Designing a minibinder against a Bacteroides DnaB-like helicase N-terminal domain

The site on this target, a DnaB-like helicase N-terminal domain-containing protein from Bacteroides, mixes small hydrophobic patches with many acidic side chains and some basic ones. A binder has to cover the nonpolar surface without burying charges that have no partner.

Target sequence: MDTTNFQITEIEEAVLGALMIEKKAFPLVAQTLSPEMFYHEKEQTLYAVLENMHRNNEPIDILTVKEALQKRGKLDEAGGAYGIVRLSSKVTSSAHIELHAELIKDRYLRRELIVGINSLTSQSEDPTYDIEDILNVRHLLTDRIENECSWT

Starting minibinder sequence: RRAKALLEFMLYFLRKLEFYADIYDLDELKALIMEAFRAMRAGDDRSVLEALRAILEALDSSSARRDRGFQEARRVLKYFISRYERFEAAAR

This is the structural model for those sequences.
Amino acid sequence: MDTTNFQITEIEEAVLGALMIEKKAFPLVAQTLSPEMFYHEKEQTLYAVLENMHRNNEPIDILTVKEALQKRGKLDEAGGAYGIVRLSSKVTSSAHIELHAELIKDRYLRRELIVGINSLTSQSEDPTYDIEDILNVRHLLTDRIENECSWT
Amino acid sequence: RRAKALLEFMLYFLRKLEFYADIYDLDELKALIMEAFRAMRAGDDRSVLEALRAILEALDSSSARRDRGFQEARRVLKYFISRYERFEAAAR
Repeated sequence: MDTTNFQITEIEEAVLGALMIEKKAFPLVAQTLSPEMFYHEKEQTLYAVLENMHRNNEPIDILTVKEALQKRGKLDEAGGAYGIVRLSSKVTSSAHIELHAELIKDRYLRRELIVGINSLTSQSEDPTYDIEDILNVRHLLTDRIENECSWT
Repeated sequence: RRAKALLEFMLYFLRKLEFYADIYDLDELKALIMEAFRAMRAGDDRSVLEALRAILEALDSSSARRDRGFQEARRVLKYFISRYERFEAAAR
């Protein structure tokens, strides 16, 4: 198990818990986070539902989140009812939620960069790939990463 | 010429977009992405191009239009469409 990923998972769980408990928390992270930035699929699913509820002006609390997940057939994918309650019980404070959101985003961008570099490396070692095509993909990858970094 | 690297990046990208479509209950977008996968497996460049154009149009009209991830998706899709248009023109 990668210890770096374990550390970010704790931060991600704290953020998700805060978003379900503190009414004013979601606007603080909405401009920073998106579902794919969370490490685990269950966290991605939960955040996406929270984001959708927020956009639709639906009240967010543990009961409404559980109901929304059930309605979409996504409760088990999000960790089940027990998982939702567990996340809410881990929250001690949302005081640093903005900093935590930026850290989650930073780790996501690093993971995406590593995946892209590994793919480009494998392609570069294989002469059946056209070098112009590889270079175009490199540009698309770096442009995508840079756009996420420069948005404020 | 085969654009293997571009196709692999597009597959990776479309799988991520499909995740969004499933989670946001965007059934039309999901169906269009699945058609793109089918066309790519068949090697049918015309059908790939049509599917990518339909996906771009769906992103323009959906409630997720303002999402930053979908804004980047639009930019990437326009690049793929441009490349496939070159392939289609060369085949004629």

All structures and binding outcomes here are computed, not measured. The 92-residue binder meets the target mainly through its helices 1 and 4. Each mutant is made from the current lead and compared with it, and its mutations are kept only if it becomes the lead. Residues belong to the binder unless marked as the target's.

1. R2P, R68K and Y79F together weaken predicted binding. In the current lead, loop residue R2 grazes target D130, and R68 on helix 4 lies near the like-charged target K105. Y79 hydrogen-bonds to target N136 and rests against target L140. Losing its hydroxyl may matter, but the mutant cannot be placed reliably, so the cause is unclear.

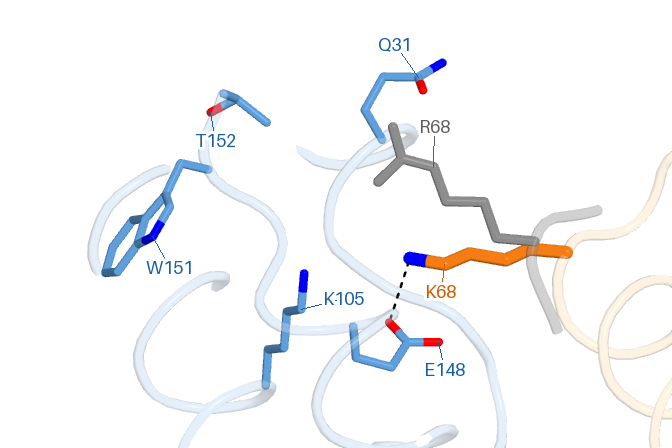
R68K near target Q31, K105 and E148, with the old side chain gray, the new one orange and target residues blue. Dashes in these pictures mark polar contacts in a single prediction; the text goes by what most predictions agree on, which may be fewer bonds.

2. With E8V, Y12L and K16R, predicted binding is much weaker. These helix 1 positions supply polar contacts: E8 to target Q123 and Y129, Y12 to target E112, and K16 to target Y108 and E112. Valine and leucine side chains cannot hydrogen-bond, a plausible cost, although the mutant's modelled position is too uncertain to confirm it.

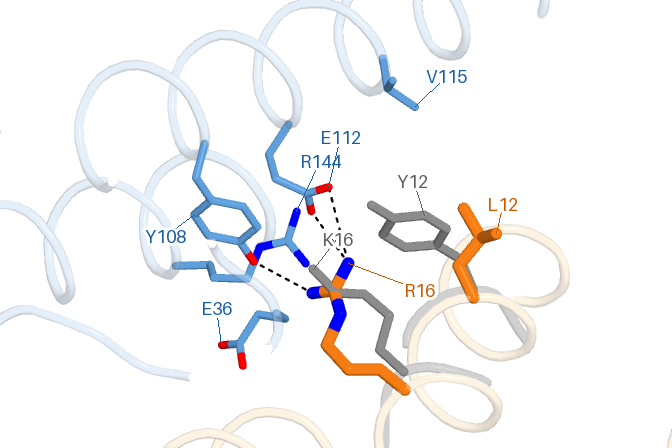
K16R and Y12L with target E36, Y108, E112, V115 and R144.

3. K16R alone makes predicted binding stronger and is carried forward. Arginine keeps the hydrogen bond to target Y108 and the salt bridge to target E112, still near target R144, and adds packing against target E36. Its broad guanidinium group probably suits these acidic neighbours. Elsewhere, R68 gains a hydrogen bond to the backbone of target Q31.

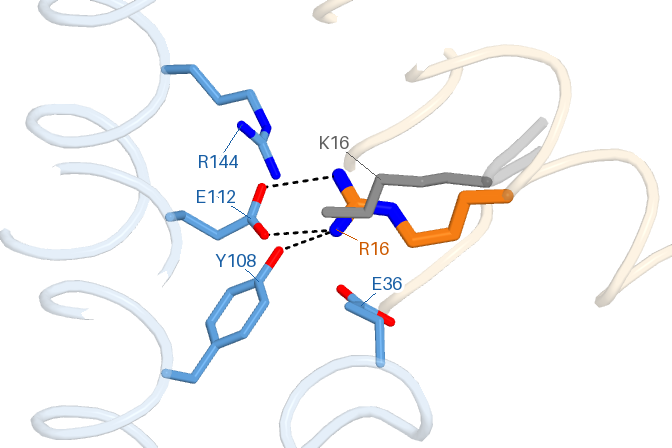
K16R among target E36, Y108, E112 and R144.

4. K4R, early in helix 1, gives stronger predicted binding and joins the current lead. Like lysine, arginine hydrogen-bonds to target T128, lies against target Y129 and has a backbone hydrogen bond with target D133. It also hydrogen-bonds to target Y129, which may explain the gain, though packing shifts along the helix too.

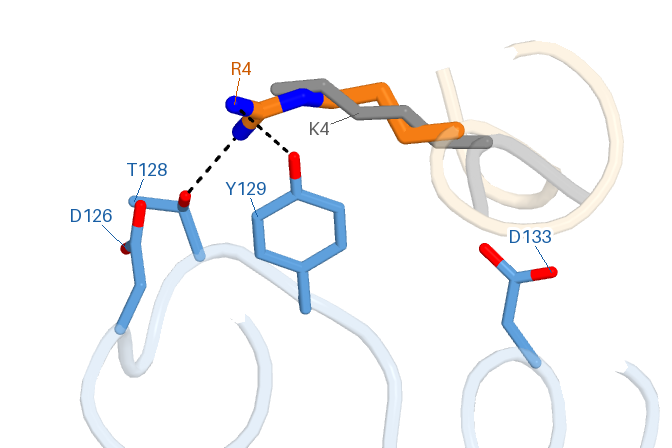
K4R beside target D126, T128, Y129 and D133.

5. For F19L, E72G, R75F and F87I, predicted binding is far weaker. On helix 4, E72 loses its salt bridge to target R144, R75 loses its bridge to target D143, and position 87 leaves target E132 and D133. L19 hardly reaches target Q44, where F19 packs. Backbone hydrogen bonds from residues 4 to 6 to target D133 also vanish, suggesting a widespread disturbance.

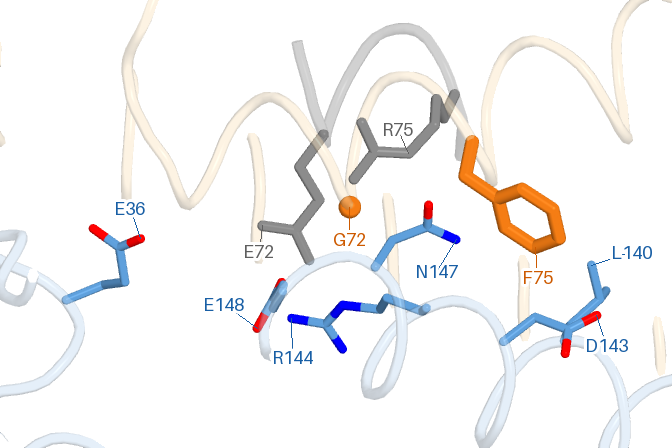
E72G and R75F with target E36, D143, R144, N147 and E148.

6. Combining R2S, F9W, Y20E and D22E greatly weakens predicted binding. The bulkier W9 keeps target V137 but trades target L140 and R144 for G116 and L141. Y20 covers target P35 and hydrogen-bonds to target E36, whereas E20 sets acid beside acid. Either change could be costly. E22 retains the salt bridge to target K74, and position 2 stays peripheral.

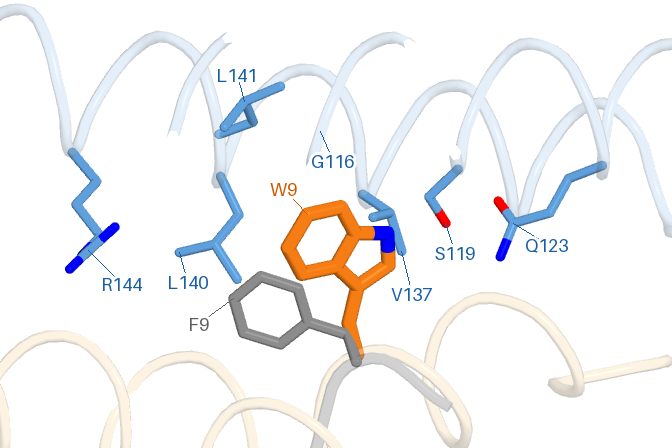
F9W among target G116, V137, L140, L141 and R144.

7. The mutant carrying E8D, Y12M, D67E and R83K has weaker predicted binding. The shorter D8 still hydrogen-bonds to target Y129 but misses target Q123, and M12 loses the bond to target E112. E67 gives up a salt bridge with target R55 and approaches the acidic target E51, while K83 loses arginine's bonds to target E132 and N136. These polar losses may add up.

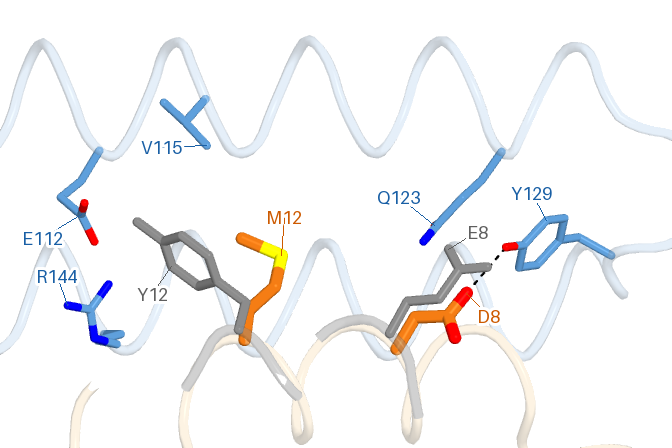
E8D and Y12M with target E112, V115, Q123 and Y129.

8. D67L, E72K and R75H leave predicted binding weaker. In the loop, L67 replaces the salt bridge to target R55 with packing against target E51 and R55. K72 and H75 make only glancing contact, where their predecessors pair with target R144 and D143, respectively. In this setting, the lost charge pairs seem to go uncompensated.

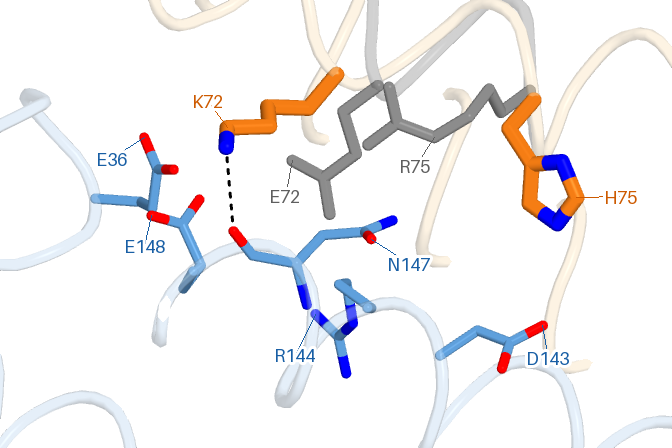
E72K and R75H near target E36, D143, R144 and E148.

9. With I23V, R68S and Y79R, predicted binding is stronger, and the mutant becomes the current lead. R79 exchanges tyrosine's contacts around target N136, H139 and L140 for a salt bridge with target D143, which R75 relinquishes. V23 keeps target A48 but leaves target K74, and S68 sheds arginine's bonds to target Q31 and E148. The new charge pair may help, but its effect is not isolated.

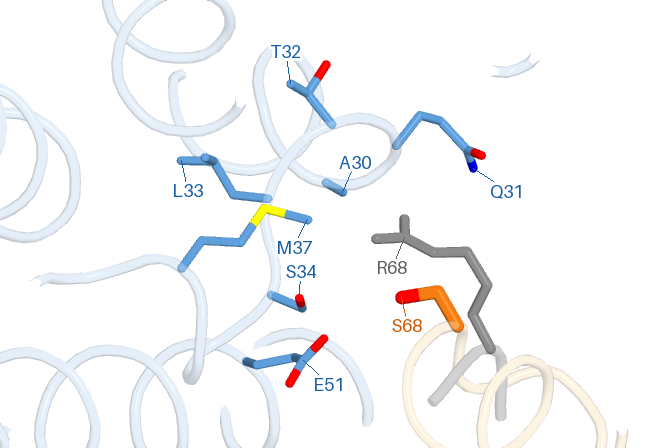
R68S beside target Q31, L33, S34 and E51.

10. F19W leaves predicted binding about the same, so the current lead stands. The larger ring on helix 1 keeps phenylalanine's contact with target Q44 and extends to target P35. There is evidently room for it, but the extra contact brings no clear benefit here.

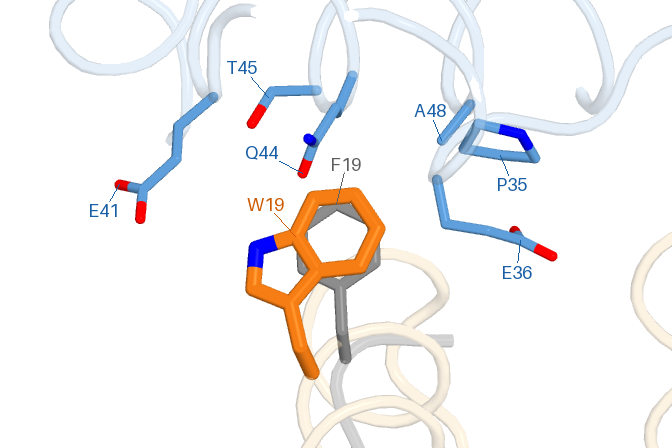
F19W with target P35, E41, Q44, T45 and A48.

11. Together, F19W, E72K, R75H and R83T strengthen predicted binding, and all are kept. W19 again reaches target P35. K72 forfeits the salt bridge with target R144 but removes an acid from beside target E36 and E148. H75 stays against target N147 and adds a hydrogen bond to target D143. T83 retains packing with target N136 and L140, without arginine's hydrogen bonds. E72K and R75H also occur in mutant 8, so context seems to matter, perhaps because R79 now pairs with target D143.

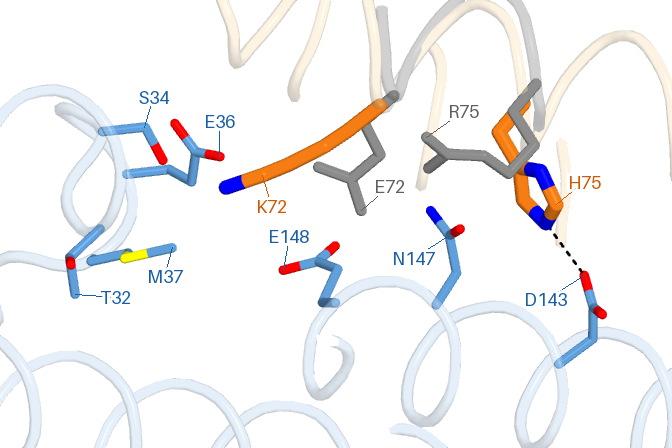
E72K and R75H among target S34, E36, D143, N147 and E148.

12. R4N, Y20K and H75K make predicted binding much weaker. In the current lead, R4 engages target T128, Y129 and D133, Y20 covers target P35, and H75 hydrogen-bonds to target D143. No dependable arrangement emerges for the mutant, so shorter reach at position 4 and the missing ring at position 20 are only candidate causes.

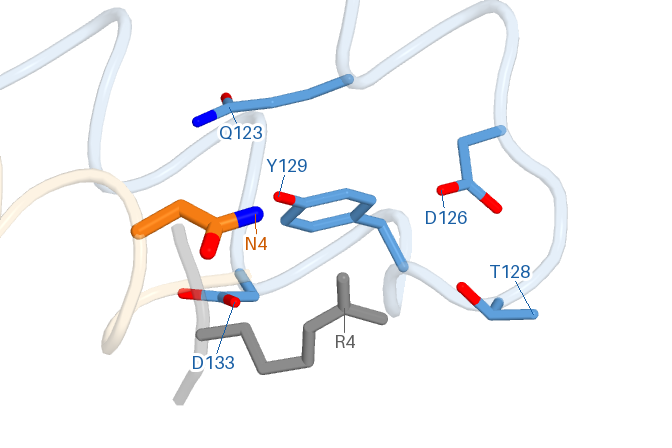
R4N, laid onto the earlier design's pose, near target T128, Y129 and D133.

13. After L11I, Y12Q and F80I, predicted binding is essentially unchanged, and none is kept. Position 11 has no lasting target contact with either side chain, and position 80 only brushes target L140. Q12 loses tyrosine's contacts with target E112 and V115, which suggests they are dispensable in this combination.

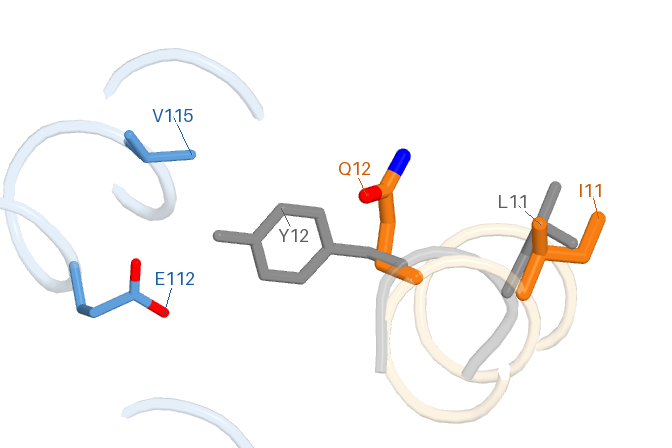
Y12Q and L11I with target E112 and V115.

14. D25Q, D67L and Q71I yield stronger predicted binding and pass into the current lead. In the loops, Q25 reaches target R72, which D25 does not steadily contact, and L67 lies against target E51 and R55. Replacing the aspartate plausibly relieves repulsion from target E51. Position 71 stays off the interface. Nearby, S68 gains a backbone hydrogen bond with target E51, and K72 a salt bridge with target E36.

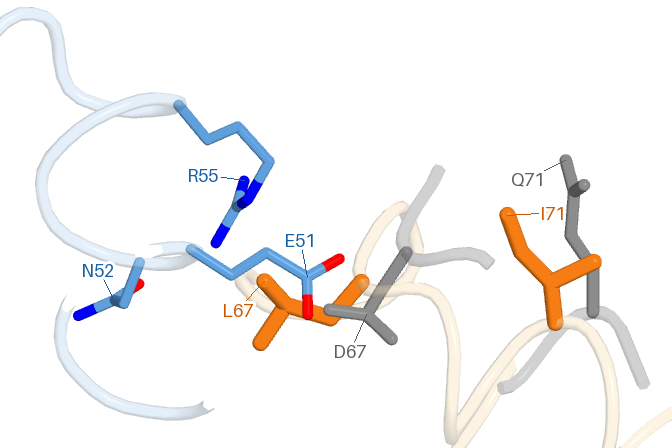
D67L and Q71I with target E51, N52 and R55.

15. With F9L, Q25F, A64D and F80W, predicted binding weakens sharply. Beforehand, F9 sits on the hydrophobic target V137 and L140, Q25 meets target R72, and A64 and F80 are marginal to the interface. Leucine may cover that hydrophobic patch less well, but without a trustworthy model of the complex the mutations cannot be told apart.

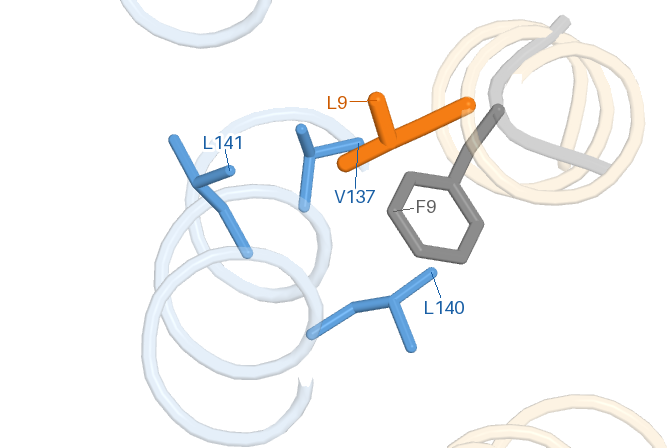
F9L beside target V137, L140 and L141.

16. F9Y makes little difference to predicted binding and is not retained. Tyrosine preserves the ring's packing against target V137 and L140 and adds a hydrogen bond to the latter's backbone. The cost of taking its hydroxyl out of water may offset that bond.

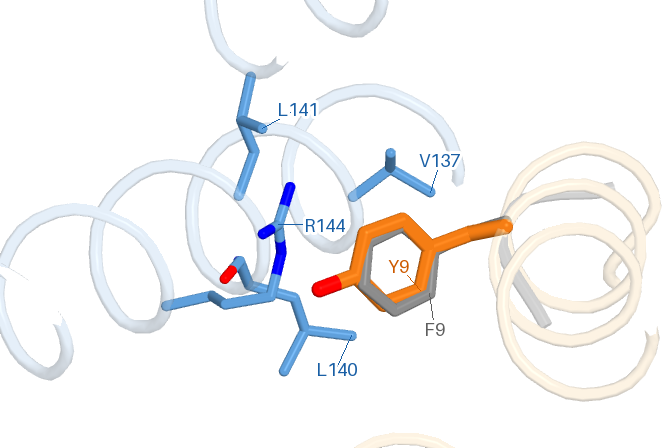
F9Y among target V137, L140, L141 and R144.

17. A5P, R16I and F80H result in far weaker predicted binding. In the current lead, A5 nestles against target Y129 and I134 with a backbone hydrogen bond to target D133, and proline has no amide hydrogen to donate. Isoleucine cannot reproduce R16's bonds to target Y108 and E112, while F80 only skims target L140. The mutant's placement is unresolved, so these explanations rest on chemistry alone.

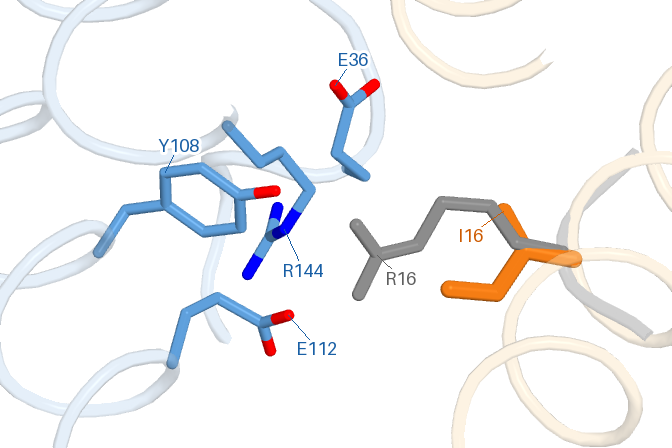
R16I, laid onto the earlier design's pose, near target E36, Y108, E112 and R144.

The best design overall is mutant 14, which carries K4R, K16R, F19W, I23V, D25Q, D67L, R68S, Q71I, E72K, R75H, Y79R and R83T. Its predicted binding is much stronger than the starting design's, and its interface is modelled with confidence.

Final sequence: RRARALLEFMLYFLRRLEWYADVYQLDELKALIMEAFRAMRAGDDRSVLEALRAILEALDSSSARRLSGFIKARHVLKRFISTYERFEAAAR

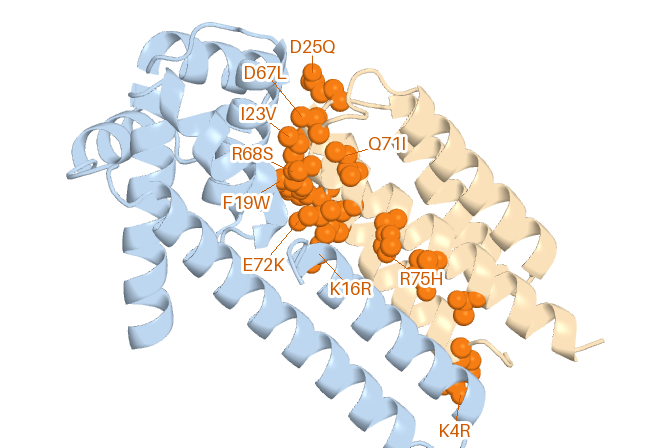
The final complex, with the target pale blue, the binder pale orange and side chains that differ from the start as orange spheres.

On helix 1, the predictions favor arginine at position 4, against target T128 and Y129, and at position 16, among target E36, Y108 and E112. Only these gains are isolated by single mutations. The backbone of residues 4 to 6 is best left free to bond with target D133, alongside a glutamate at 8 that reaches target Q123. Aromatic rings suit the nonpolar patches: phenylalanine or tyrosine at 9 on target V137 and L140, phenylalanine or tryptophan at 19 by target Q44, and tyrosine at 20 over target P35.

On helix 4 and the loops, the evidence comes from combinations. It favors lysine at 72 between target E36 and E148 when accompanied by histidine at 75 and arginine at 79 facing target D143. Uncharged residues fit at 25, near target R72, and at 67 and 68, near target E51.

The changes to avoid, each seen only within combinations with weaker predicted binding, include proline at 5, shorter side chains at 4 and 8, leucine or tryptophan at 9, a nonpolar residue at 16 and a charge in place of the ring at 20.